The target is Activator of Hsp90 ATPase homologue 1/2-like C-terminal domain-containing protein, from Pseudomonadota.

Target sequence: MNLQILHDTISINKTIKAPVEHVFSAWADPKARSIWGAPSEDVTIEFLESNFRVGGVDVHRCGRKSNLRFLVETRYYDISRPNRLLFTERVETDDEQLSLSTVTVEIEDFGKLVELNVTVQIVSLVGSEMIEGTRKGWEKAIAQLGEFVESPEREIS

Starting minibinder: NDNDTEDELAYLDFAYFNGAVTPNVLELTARYIERFLRRHGGRADPDLVRRARAIVAIARRKLAAGEPLTEEEARELGRVFDAVYQAEQ

Predicted structure:
């Protein structure tokens, strides 16, 4: 195992053709996050706790359906509906911490579309591949978020 | 050694699921499957052995050429890796 501690900042911008409230609600709803947040069809997300409020904590497991070996803890520090979220995200497997991130979500309303900016400031405890995996995971999740909120069928439920 | 093996598997799973198949991840995955083939190839499911040999050959060629796997190749590698992991449990 590479035990090198590394830092990075990941920035993702996306234009989404949906109401700002639909984009924000996709973050607030753990059912939605379990769908758009999984970076591939091979990943299952299961929430154990969900407390979407300042000072609240989410806990979810994720990984292969046969073995959800990752534990992810989210702590909310700012929720300014419908435009902004600030939270930390800690990723662990079994007995080891892999990373800690501070995540800022900014949603700017331009009427018929919104601009989404996600900034992830990550500390990896296990070298650079964890940072690359986190970057790719966020890129895939945000693309899926756009698809999720632009789909009429998912917005109604 | 068991702890070292579990750490490598967790690391590979995370990188693979997020699509971050770097040359290092590819090398480690190929080594894991090659070890399985050496230790169990004569007794394992013949279909799994055939698939494992095929995808490792592709992985080794791509590593030598400095080329990434195609999406189809990465999916097959992931499925073989999972099946090998389960077979060793």
């Amino acid at each position: 195992m590479n035990l090198q501690i590394l830092h990075d900042t990941i920035s993702i911008n996306k234009t989404i053709k949906a109401p700002v409230e639909h984009v924000f609600s996709a973050w607030a709803d753990p059912k939605a996050r379990s769908i758009w947040g999984a970076p591939s069809e091979d990943v299952t997300i299961e929430f154990l706790e969900s407390n979407f409020r300042v000072g609240g904590v989410d806990v979810h497991r994720c990984g292969r359906k046969s073995n959800l070996r990752f534990l992810v803890e989210t702590r909310y520090y700012d929720i300014s509906r419908p435009n902004r979220l600030l939270f930390t995200e800690r990723v662990e497997t079994d007995d080891e911490q892999l990373s800690l991130s501070t995540v800022t979500v900014e949603i700017e309303d331009f009427g018929k579309l919104v601009e989404l900016n996600v900034t992830v400031q990550i500390v990896s405890l296990v070298g650079s591949e964890m940072i690359e995996g986190t970057r790719k995971g966020w890129e895939k999740a945000i693309a899926q978020l756009g698809e999720f909120v632009e789909s009429p069928e998912r917005e109604i439920s | 050694n068991d702890n070292d093996t579990e750490d490598e598997l967790a690391y590979l799973d995370f990188a693979y699921f997020n699509g971050a198949v770097t040359p290092n991840v590819l090398e480690l995955t190929a080594r894991y499957i090659e070890r399985f083939l050496r230790r169990h190839g004569g007794r394992a499911d013949p279909d799994l052995v055939r698939r494992a040999r095929a995808i490792v050959a592709i992985a080794r060629r791509k590593l030598a050429a400095g080329e990434p796997l195609t999406e189809e190749e990465a999916r097959e590698l992931g499925r073989v890796f999972d099946a090998v992991y389960q077979a060793e449990q």

All structures and binding effects described here are inferred by computation, not measured.

## Design 1

Q: What does A to N at position 10, in the binder's first helix, do?

A: It ranks worse than the start. Neither version has a reliable modelled placement on the target, so contacts cannot explain why. A10 stays.

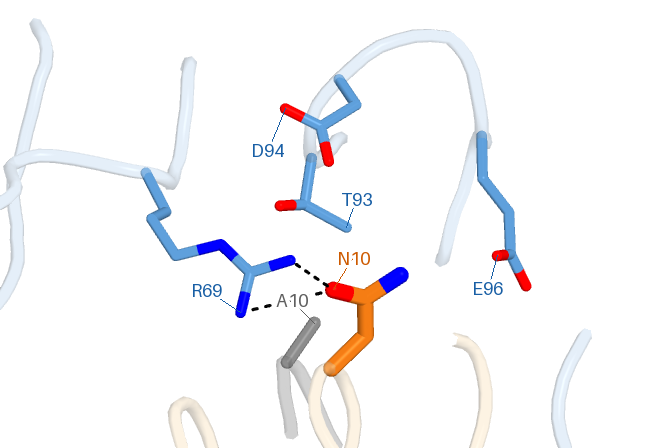
A to N at position 10, with the old side chain gray, the new one orange, and target R69, T93, D94 and E96 blue. The close-ups each come from a single predicted structure, whose polar contacts are dashed; some don't hold up in repeat predictions, and the text doesn't count them.

## Design 2

Q: How does the neighboring replacement, Y to N at position 11, fare?

A: It is computed to be unfavorable. A small polar amide replaces an aromatic ring, but the binder's placement remains too uncertain to assign contacts. The start is kept.

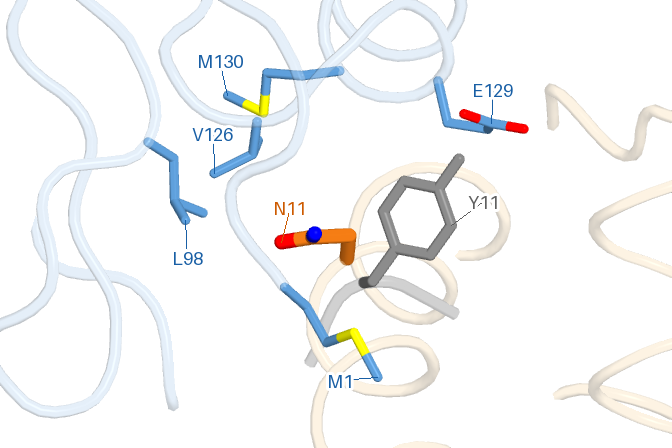
Y to N at position 11, with target M1, L98, V126, E129 and M130.

## Design 3

Q: What about N to Y at position 18, further along that helix?

A: This is predicted to be damaging, and N18 stays. Tyrosine adds bulk, but without a dependable model of the complex, the cause is unclear.

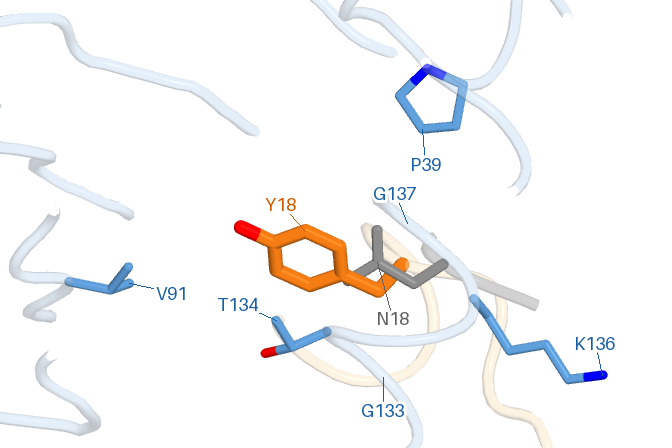
N to Y at position 18, with target P39, V91, G133 and G137.

## Design 4

Q: What follows from Y to K at position 11?

A: The design ranks about level with the start, which remains the best design so far. Lysine brings a long, positively charged side chain, and the binder's placement is still unresolved.

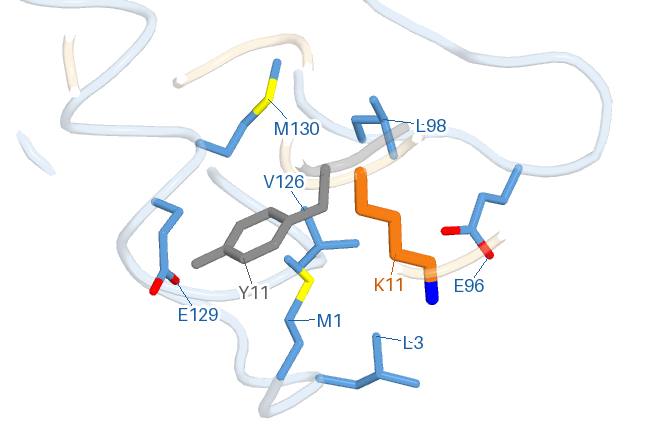
Y to K at position 11, with target M1, E96, L98, V126 and E129.

## Design 5

Q: And Y to I at position 11?

A: It ranks far better and becomes the best design so far. The binder now has a credible modelled placement, with I11 against target M1, L98, V126 and E129. This largely nonpolar patch seems to prefer a compact hydrophobic side chain to bulky tyrosine, polar asparagine or charged lysine.

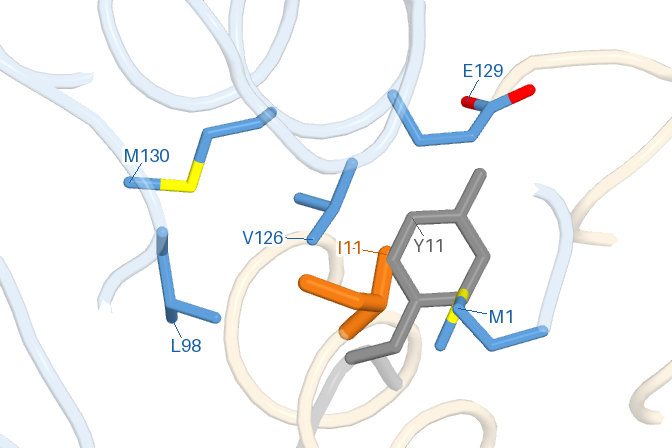
Y to I at position 11, with target M1, L98, V126 and E129.

## Design 6

Q: With I11 carried forward, what does E to D at position 8 do?

A: It is predicted to be tolerated, with no clear gain, so E8 stays. Both acids rest against target M1 from the first helix. The shorter aspartate adds a hydrogen bond to M1's backbone, while binder N18 loses one to the backbone of target G133. These changes may offset each other.

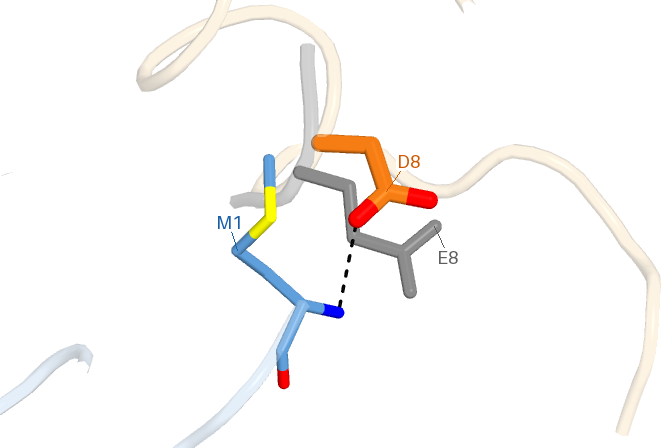
E to D at position 8, with target M1.

## Design 7

Q: How does R to A at position 75, in the fourth helix, compare?

A: The ranking hardly moves, and R75 is retained. Arginine only grazes target S40 and D42, and alanine makes no lasting contact, so there may be little to lose here. Elsewhere, binder D7 approaches the like-charged target D95, and binder N18 loses hydrogen bonds to target G133 and K140.

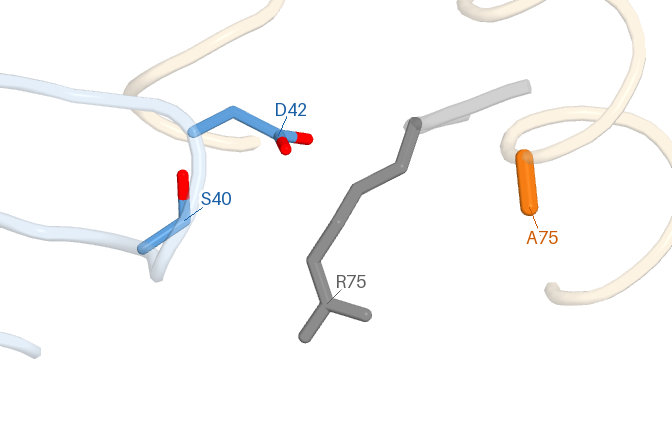
R to A at position 75, with target S40 and D42.

## Design 8

Q: Back in the first helix, what comes of F to I at position 17?

A: It is computed to be highly favorable and is carried forward. Phenylalanine lies against target V43, G63 and F70; isoleucine keeps V43 and F70 and meets R64 in place of G63. Binder D7 and L28 gain contact with target E96 and M1 respectively, although binder N18 loses its hydrogen bonds to G133 and K140. The smaller, branched side chain may let the binder settle more snugly while still covering the nonpolar patch.

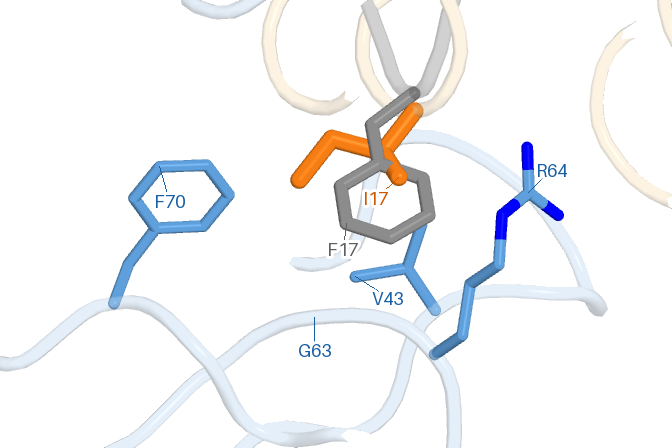
F to I at position 17, with target V43, G63, R64 and F70.

## Design 9

Q: With I11 and I17 in place, what does D to L at position 7 change?

A: The design ranks about the same, so D7 stays. In the first helix, aspartate sits against target E96, another negative charge. Leucine removes that pairing and reaches target V126. Binder A10 gains contact with target R69, but binder D13 loses target F70, perhaps cancelling any benefit.

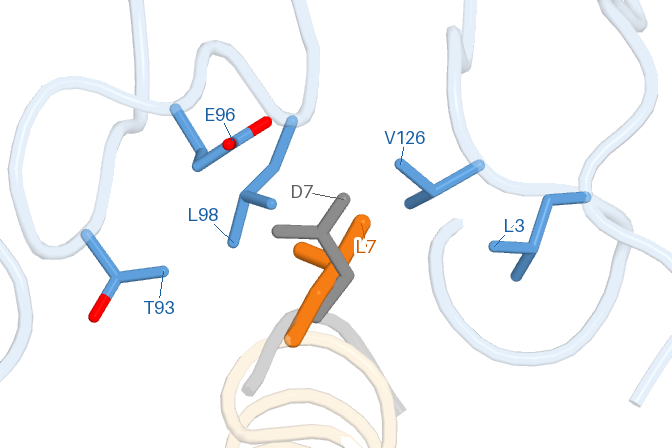
D to L at position 7, with target L3, E96, L98 and V126.

## Design 10

Q: Where does Q to L at position 86, in the fourth helix, rank?

A: It ranks worse, and Q86 is kept. Glutamine brushes target S66 and N67, whereas leucine brushes only S66. A nonpolar side chain may suit this polar loop poorly, though such faint contacts explain little.

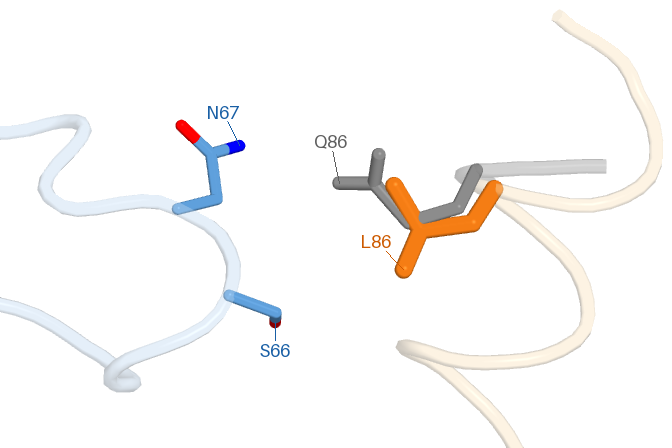
Q to L at position 86, with target S66 and N67.

## Design 11

Q: What is the effect of Y to L at position 16, in the first helix?

A: It is predicted to be advantageous, giving a new best design so far. Either residue only skims target R64, so the benefit is probably indirect. Binder R79 gains a salt bridge to target E41 and contact with D42, and binder A10 meets target R69, while binder I11 loses target E129. Removing the ring may let the fourth helix engage the target's acidic loop.

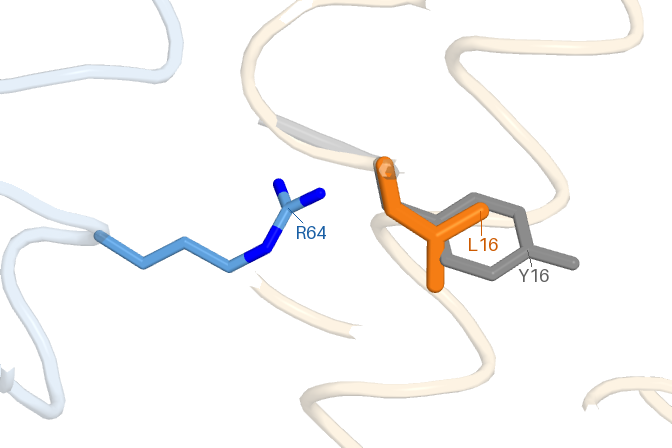
Y to L at position 16, with target R64.

## Design 12

Q: Now that L16 is included, how does Q to N at position 86 fare?

A: It is computed to be neutral, and Q86 stays. Glutamine now rests against target S66, and asparagine hydrogen-bonds to it, while binder A10 loses target R69. Given leucine's earlier result, polarity may matter more here than length.

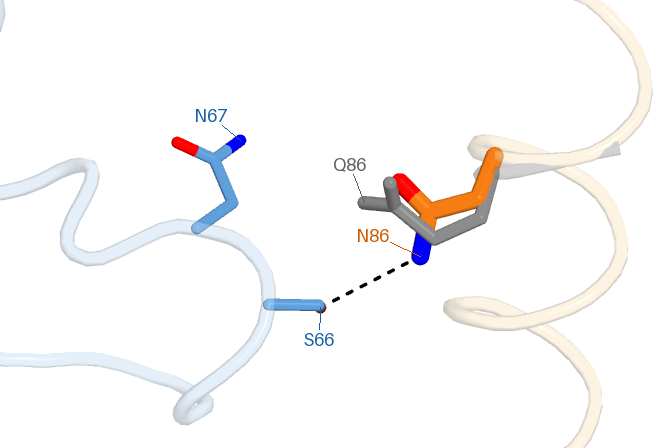
Q to N at position 86, with target S66 and N67.

## Design 13

Q: What does D to L at position 7 do alongside L16?

A: Again it ranks about level and is not adopted. Leucine removes the charge pairing with target E96 but only lightly touches L3, T93, E96 and L98. Binder E8 gains contact with target M1, while binder E6 loses its salt bridge to target R69, which may offset the relief from repulsion.

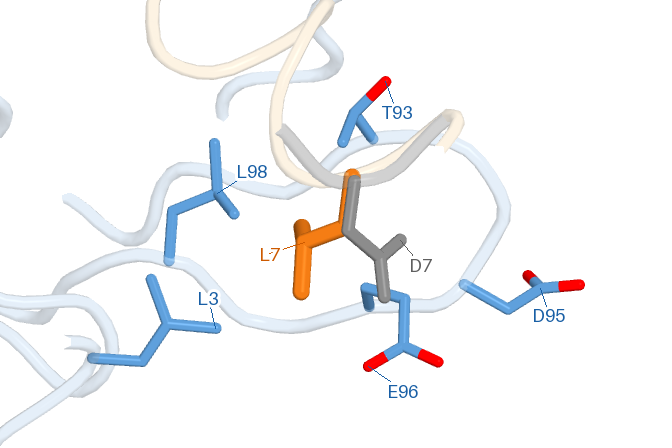
D to L at position 7, with target L3, T93, E96 and L98.

## Design 14

Q: What happens with D to S at position 82, in the fourth helix?

A: The replacement is predicted to be tolerated without improvement, so D82 remains. Aspartate lies against target R64 and hydrogen-bonds to S66. Serine keeps only the hydrogen bond, suggesting that a small polar group is enough.

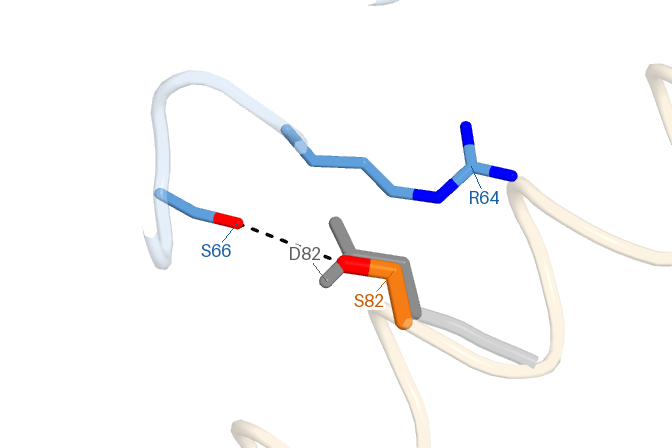
D to S at position 82, with target R64 and S66.

## Design 15

Q: How does A to G at position 10 compare?

A: The ranking is essentially unchanged, and A10 stays. Alanine's methyl group sits against target R69, while glycine scarcely reaches R69 and F70, so that contact seems to contribute little. Asparagine's earlier result may reflect limited room, although it comes from a different background.

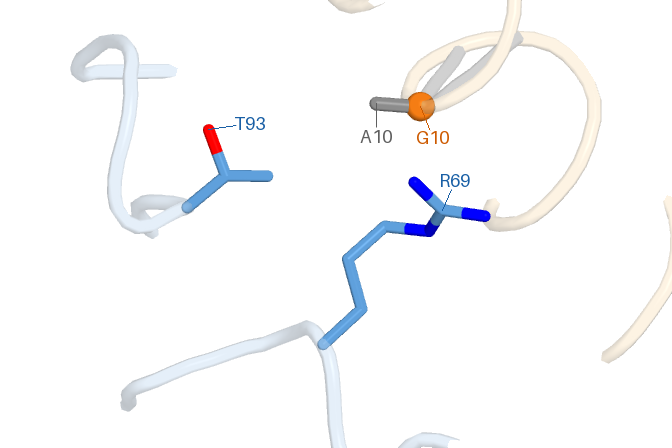
A to G at position 10, with target R69 and T93.

## What this target wants

The best design overall is design 11, which ranks far better than the start and has a confidently predicted interface. It combines Y to I at position 11, Y to L at position 16 and F to I at position 17.

Final sequence: NDNDTEDELAILDFALINGAVTPNVLELTARYIERFLRRHGGRADPDLVRRARAIVAIARRKLAAGEPLTEEEARELGRVFDAVYQAEQ

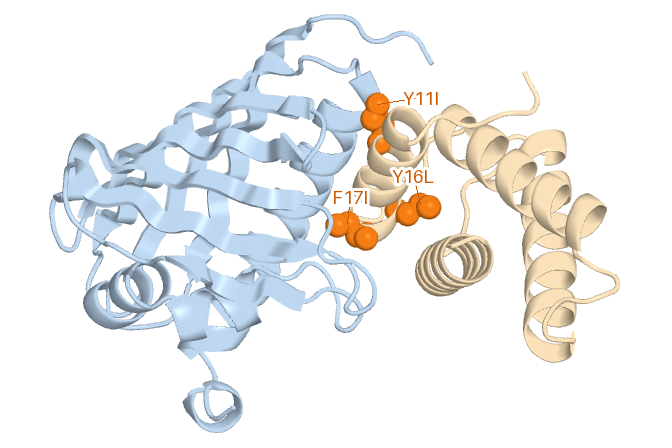
The final complex, with the target pale blue, the binder pale orange, and side chains that differ from the start as orange spheres.

The predictions favor a first helix with compact hydrophobic side chains at positions 11 and 17: I11 against target M1 and V126, and I17 against target V43, R64 and F70. Between them, binder F14 covers target F70, M130, G133 and T134, although no replacement tests it. At position 16, leucine is preferred to tyrosine despite little direct contact.

Polar contacts surround this modelled core. Binder E6 and D13 form salt bridges with target R69, and D13 also with R64. Binder T22 and N24 hydrogen-bond to target E129. From the fourth helix, E71 pairs with target K140, and R75 and R79 with target E41 and D42. Their individual value is uncertain, and R75 is replaced only in a design where it lacks those bridges.

The predictions also favor keeping a polar side chain at position 86, near target S66, and allow some freedom at positions 7, 8 and 82. They argue against aromatic rings at positions 11, 16 and 17, asparagine or lysine at 11, and leucine at 86. Asparagine at 10 and tyrosine at 18 are also disfavored, at least in the starting background.